# Changing an antibody Fv against a Paenibacillus DUF5348 protein

The target was a DUF5348 domain-containing protein from Paenibacillus: MKDKIKAALIKLEPELKRVAKLIEEGENDGIYDREDPDAQYLRSMFNVISEDLSKTRRYIRQLSAPLVAEETIYKRPDGRYGSRTSYYTSGAAIEYLFTDSWGDQVWVYSHIEHNGEDYYIVNNPKLSLEGLRVRVKRLPMWD

The starting heavy and light chains, each numbered sequentially, were: VH: EVQLQESGAELMKPGASVKISCKATGYIDDFNVIEWIKQRPGHSLEWIGEIDINNGAPYYNEKVKGKVTFTADASSNTAYMQLSSLTSEDSAVYYCARMDLEGEYWGQGTTLTVSS VL: DIELTQSPATLSVTPGDSVSLSCRASQSVNKDLHWYQQKSHESPRLLIKYATIRESGIPSRFSGSGSGTDFTLSINSVETEDFGVYFCQQTGGLPLTFGGGTKLDIK

Predicted starting complex, target first:
């Protein structure tokens, strides 16, 4: 069942891209009458929908991207966390291995941000990044 | 393609200092860390430490404390390793290396001979 | 420091034999273990990364296995070009460390 769901989402992504592109073209072509309140309503709603489509497409691509490495990260002398091959900086997507107090493990998708003193994982800000297991995926250029 | 070119072989006397260079060419991105590795004849490889060429931030193996100094020149994309107070124990081949998600790249090695 | 112990120190074989080289870590390095080949007067050449992933351009007769503390490099049907010294390296903890090497010799 989970393989069927994944396959369906991957198959859906090109349609989400097509619709998002259509919305972008309408905005760029200036199709919305400035004096028509209903046209302005549609413009606003299409832009909100386009943002949600982009977020959904990012999740599908993240989910389906090929795994290229699983490695450990450390705080480096310049204050960034990284491995032998890459750094993690503000806004970077991360997939990390979370271990609960009973030893059960789950891979978690989140992002890294900086609070002025140190980097943290947005969905678990108290988690130490030192020695954290992460996995690296090759994502295509966003289109 | 990334390439690493090290400076040429050195013959030195005990007590002197030497500076070995590693120039990186090809595609280089924000991750620009050079590793330094020592290999004495007939021995295994020993990690000396690393330096980020972009910001000059070094990290040293504790075992080389006081022996080694890393510097870098970002404009020429070159890392440097200086060894001081040379002894016969410093006679070795010194490699620079770079690892990223696309591959692993090694310099050709710099042979240092310290002879009294 | 994480110590890597390679065995055997020397392995003498005839071309066509299949061999296994061992690397044991003093504490878990997960899958952060890499295998190198070094021929006389050459820089090390990466064969296997992250315990099991063959580097691009490396013949399929090379394979790696293991996780945690016990790792194996396998060479199916050794060829004359395979003779040299093999090192393991861990990147699971600082300082980075290498094993002492296994010399693969012709019998």

All structures and outcomes here were predicted by computation, and none was measured.

## Heavy CDR3 and light CDR2

The first mutant combined heavy E104→D with light I53→Q, and the thing to know is that the pair strengthened the predicted interaction. The shorter heavy D104 kept the salt bridge to target R84. Light Q53 hydrogen-bonded to the backbone of target V68, where isoleucine had made no lasting contact. Either change could have been responsible, and both entered the working design.

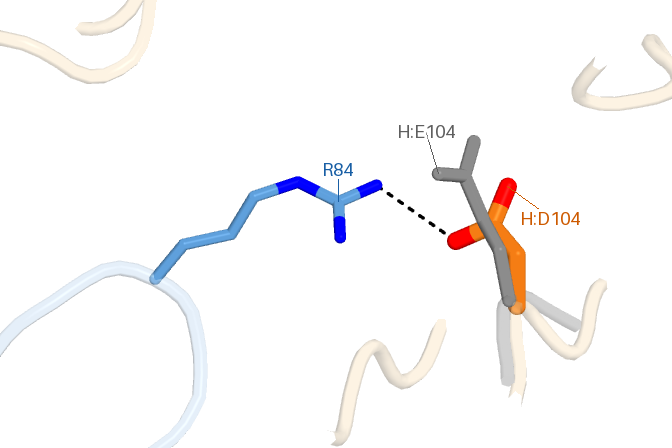
Heavy E104→D beside target R84, with the old side chain gray, the new one orange and target residues blue. In every panel, a dashed line is a polar contact in that particular model; the text follows the consensus of the predictions, so the two can differ.

With heavy M99→A in place, predicted binding rose. Methionine and alanine both rested against target R84, so the contacts alone did not explain the gain. Perhaps the smaller side chain left the arginine more room while still supporting it. The change was kept.

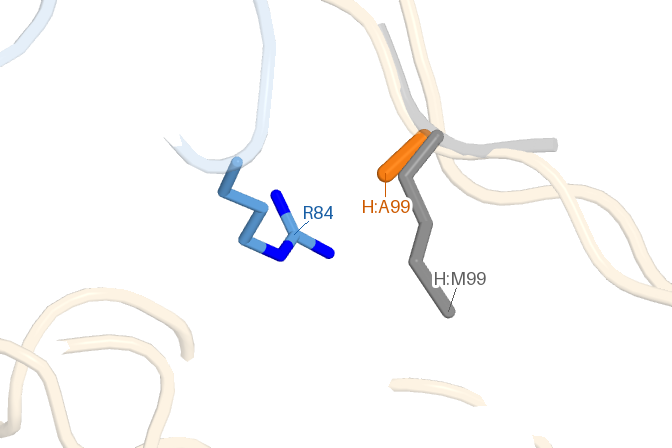
Heavy M99→A beside target R84.

## The surface around target R84

Heavy F31→H, when placed in the working design, shifted predicted binding sharply downward. Phenylalanine had lain along target R84, T85, S86 and Y87. Histidine hydrogen-bonded to the backbone of target R84 and T85 but no longer packed against that arginine, while heavy V33 gained contact with target Y87. The new bonds apparently could not replace a larger, nonpolar ring.

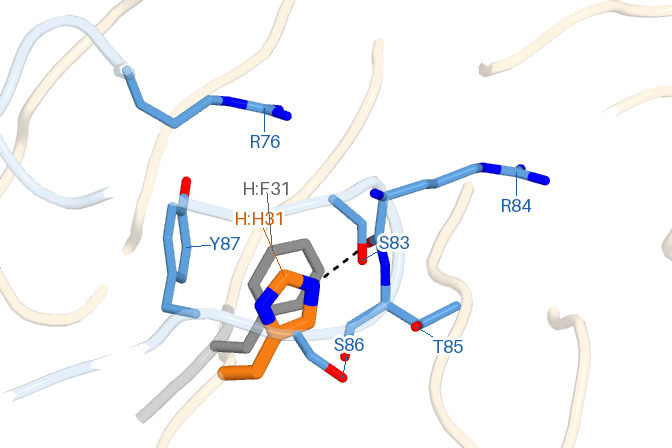
Heavy F31→H with target R76 and S83 through Y87.

With the working design as the baseline, heavy F31→Y, heavy A99→G and light N30→A greatly lowered predicted affinity. Tyrosine preserved the ring's packing and added hydrogen bonds to the backbone of target S83 and R84, and light A30 still met target R133. Heavy G99, however, only grazed target R84 and T85. Losing alanine's support of the arginine was a plausible cause, though it was not tested separately.

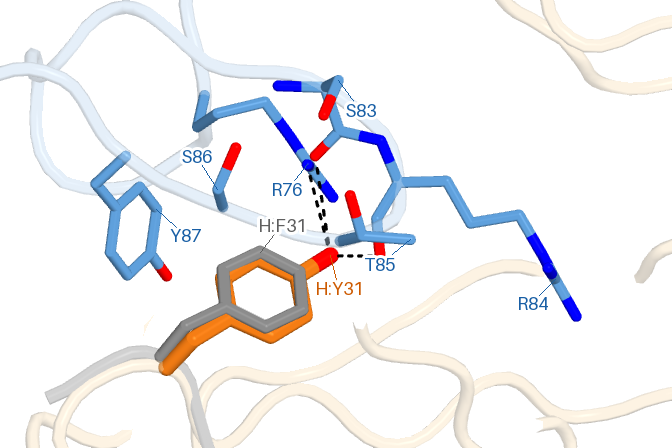
Heavy F31→Y with target R76 and S83 through Y87.

The main point about heavy D30→E with light T91→D is that they weakened the modelled interaction. Heavy E30 lost the aspartate's faint contact with target Y87. Light D91 kept threonine's packing against target R84 and added a salt bridge to it. Elsewhere, heavy A57 left target D78 and heavy V33 met target Y87. Stripping water from the new carboxylate may have cost more than the bridge returned.

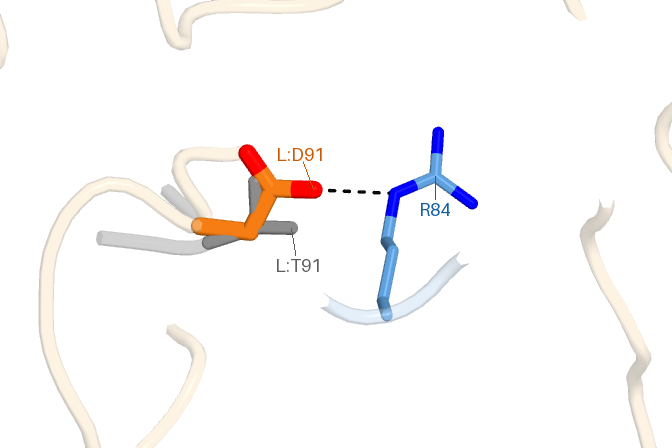
Light T91→D beside target R84.

With heavy A99→G and light T91→S in place, computed binding fell steeply. Each change removed a methyl group from a residue lying against target R84. Glycine only skimmed target R84 and T85, serine just brushed target Y74, and heavy A57 again left target D78. The arginine seemed to need close neighbours, although the blame could not be divided between the changes.

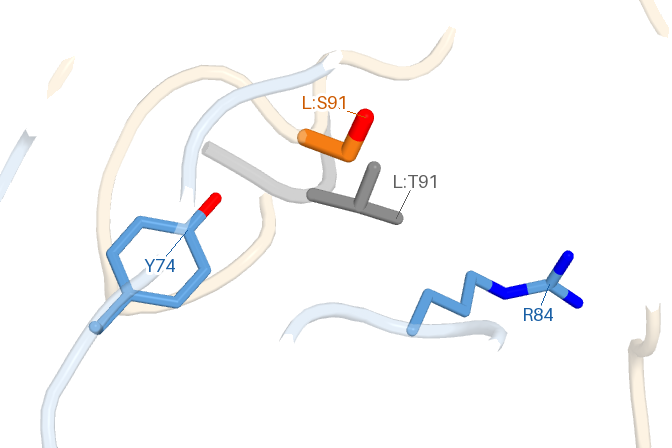
Light T91→S with target Y74 and R84.

## The CDR1 loops and their neighbours

Heavy D52→K and light D32→N, when introduced together, shifted predicted binding very unfavorably. Heavy D52 had formed a salt bridge with target R80, despite lying near the acidic target D78. Light D32 had bridged to target R133 and hydrogen-bonded to the side chain and backbone of target T72. The mutant could not be placed reliably, so its contacts were unknown, but removing acids that faced arginines was a likely cost.

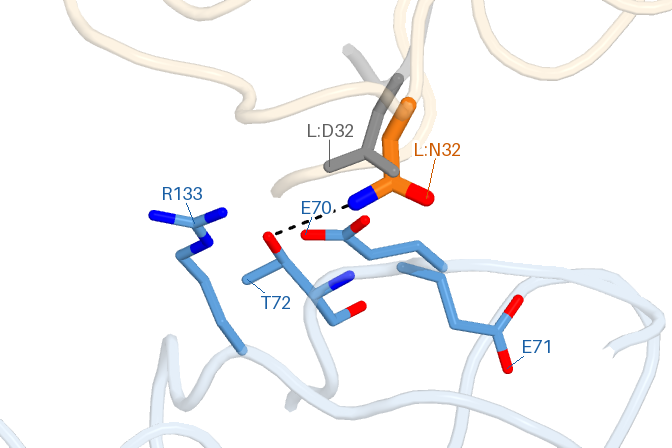
Light D32→N with target E70, E71, T72 and R133.

Relative to the working design, heavy F31→L lowered predicted affinity severely. No trustworthy binding arrangement emerged to compare with phenylalanine's packing along target R84 through Y87. Leucine is hydrophobic but branched, while histidine is flat but polar, so the two results suggested that this site needed both flatness and nonpolar area.

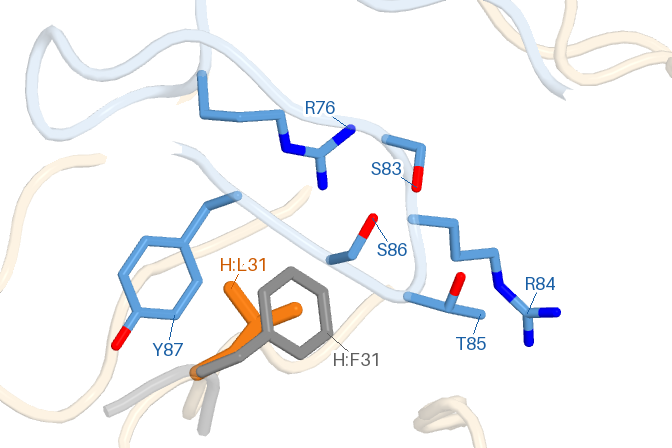
Heavy F31→L with target R76 and S83 through Y87.

The thing to know about heavy D30→E, light D32→E and light G92→Y is that they greatly weakened the predicted interaction. Light E32 kept the hydrogen bonds to target T72 but lost the salt bridge to target R133, lying instead against the acidic target E70 and E71. Its extra length probably traded attraction for repulsion. Light Y92 packed against target T72, which glycine had hardly reached, and heavy E30 remained marginal.

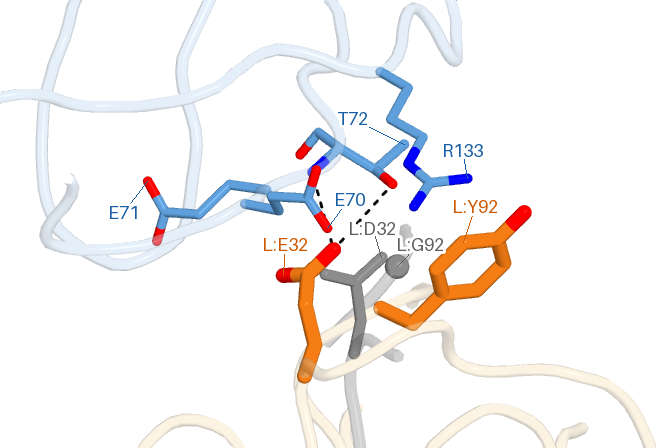
Light D32→E and G92→Y with target E70, E71, T72 and R133.

With light N30→Q and light D32→Y in place, expected binding dropped sharply. Both original residues had contacted target R133, and the mutant's position was too uncertain to assign new contacts. Tyrosine could not supply the lost negative charge. Every mutant replacing light D32 had thus fared badly, though always alongside other changes.

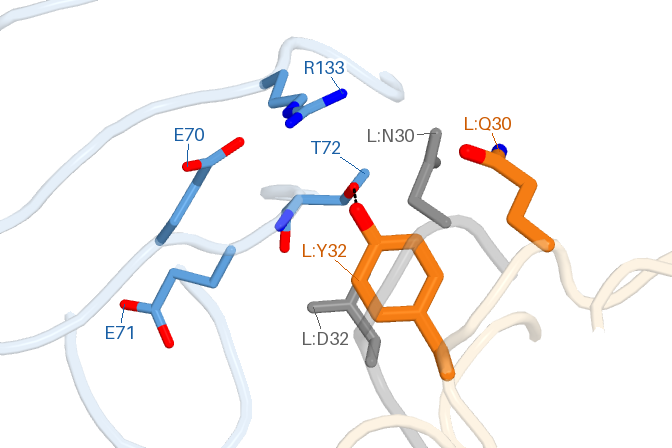
Light D32→Y and N30→Q with target E70, E71, T72 and R133.

## Light CDR3 and target Y74 through R84

Heavy D30→E, heavy N55→S and light T91→D, when placed in the working design, shifted modelled binding unfavorably. Heavy E30 gained a salt bridge to target R80, but heavy D52 lost its own. Heavy S55 gave up asparagine's hydrogen bond to target D78, and light D91 lay against target R84, this time without a salt bridge. Heavy E35 also paired with target R76, while heavy L101 left target V136. The new charge pairs apparently failed to cover the losses.

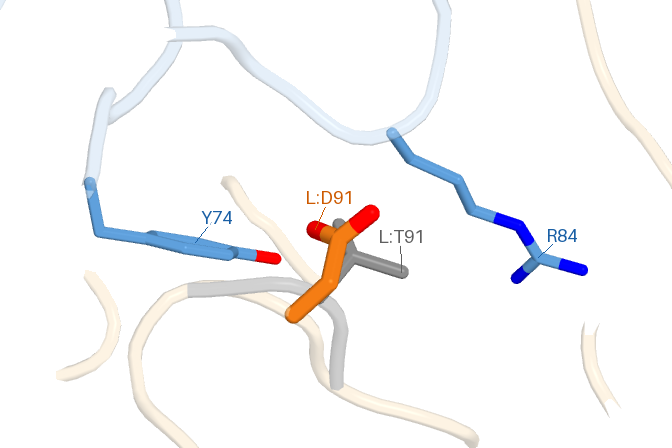
Light T91→D with target Y74 and R84.

Against the same baseline, light N30→V, L94→Y and L96→Y raised predicted affinity. Light L94 had packed against target Y74, which light L96 had scarcely reached. Light Y94 retained that packing, extended it to target P77 and hydrogen-bonded to target R76. Light Y96 lay against target Y74 and R84, hydrogen-bonding to the former and to the latter's backbone. Light V30 simply maintained contact with target R133, so the tyrosines, each offering a ring and a hydroxyl, were the likelier contributors. All three changes joined the working design.

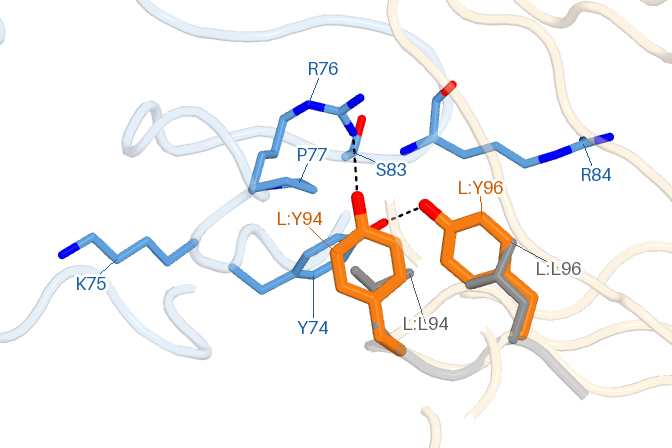
Light L94→Y and L96→Y with target Y74, R76, P77 and R84.

What matters about heavy D100→E, light G93→R and light Y94→R is that they made the computed interaction much weaker. Light R94 still met target Y74 and bonded to the backbone of target K75, but it lost the packing on target P77. It also replaced the hydrogen bond to target R76 with a nearby positive charge, presumably a repulsive one. Light R93 found no stable partner, and heavy E100, like the aspartate, only brushed target T85.

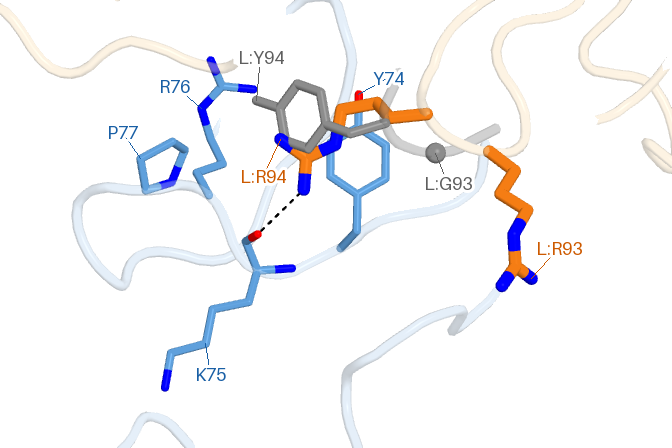
Light Y94→R and G93→R with target Y74 through P77.

## Light CDR2

With light T52→S in place, predicted binding stayed about level. Neither side chain made sustained contact with the target, which probably explained the indifference. The working design kept threonine.

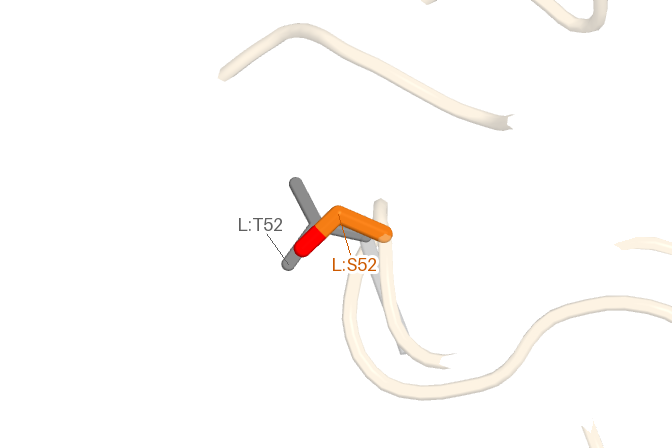
Light T52→S, with no target residue near enough to draw.

Light Y50→H, when placed in the working design, left modelled binding roughly where it was. Histidine preserved the packing against target A69 but lost the hydrogen bond to target E71, suggesting that this bond added little. Tyrosine was retained.

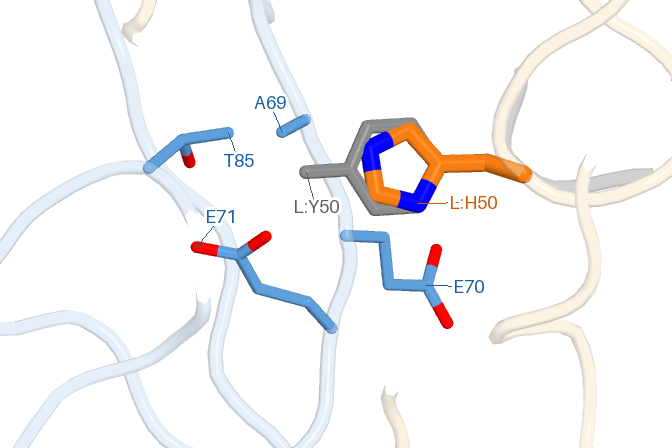
Light Y50→H with target A69, E70, E71 and T85.

## The loops facing target Y74 and R84 through Y87

With the working design as the baseline, heavy D30→W, heavy D100→S and light Y96→F lowered predicted affinity. Light F96 still packed against target Y74 and R84 but, lacking a hydroxyl, no longer hydrogen-bonded to them. Heavy W30 lost a backbone hydrogen bond with target Y87, and heavy S100 remained at the fringe of target T85. The missing hydrogen bonds at either site could have explained the decline.

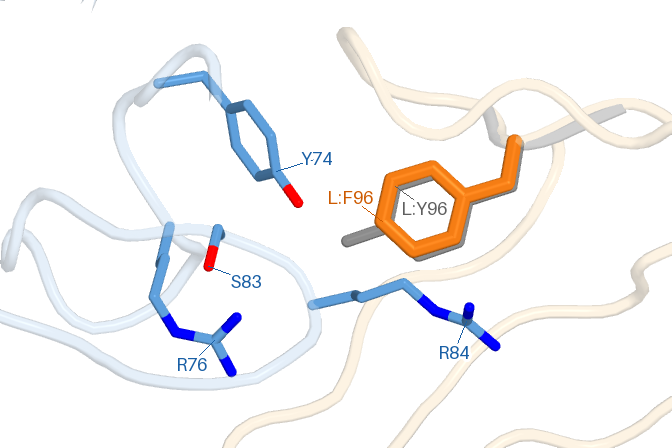
Light Y96→F with target Y74, R76, S83 and R84.

## The whole interface

The best design carried heavy M99→A and E104→D with light N30→V, I53→Q, L94→Y and L96→Y. It was predicted to bind far better than the start, with moderate confidence in the modelled interface.

Its sequences were: VH: EVQLQESGAELMKPGASVKISCKATGYIDDFNVIEWIKQRPGHSLEWIGEIDINNGAPYYNEKVKGKVTFTADASSNTAYMQLSSLTSEDSAVYYCARADLEGDYWGQGTTLTVSS VL: DIELTQSPATLSVTPGDSVSLSCRASQSVVKDLHWYQQKSHESPRLLIKYATQRESGIPSRFSGSGSGTDFTLSINSVETEDFGVYFCQQTGGYPYTFGGGTKLDIK

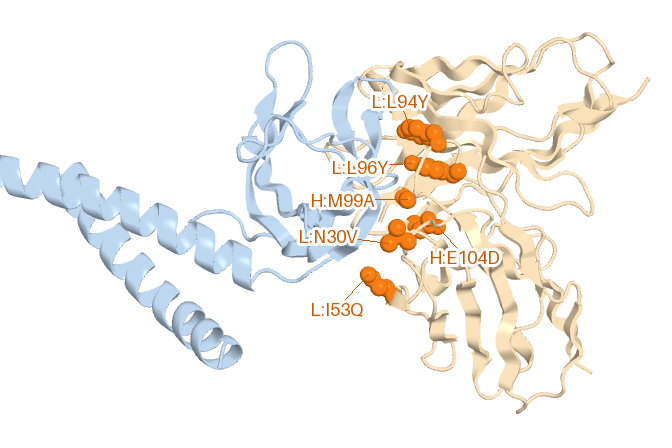
The final complex, with the target pale blue, the binder pale orange and changed side chains as orange spheres.

The predictions favored a close-fitting pocket for target R84, with acids at heavy 35 and 104, a hydrogen bond from light Y36, and compact packing from heavy A99 and light T91. Beside it, they favored phenylalanine at heavy 31 and tyrosines able to pack and hydrogen-bond at light 94 and 96. Other target arginines also met acids: heavy E50 paired with target R76, heavy D52 with target R80, heavy E102 with target R138, and the short light D32 with target R133. Light 50 and 52 tolerated the modest changes tried.

The clearest things to avoid were histidine and leucine at heavy 31. Less directly, because the changes came in groups, the predictions disfavored glycine at heavy 99, replacing light D32 or T91, and positive charges facing the target's arginines. Added polar contacts did not guarantee a gain, and the mutants predicted to bind better all preserved the existing packing and charge pairs at the changed positions.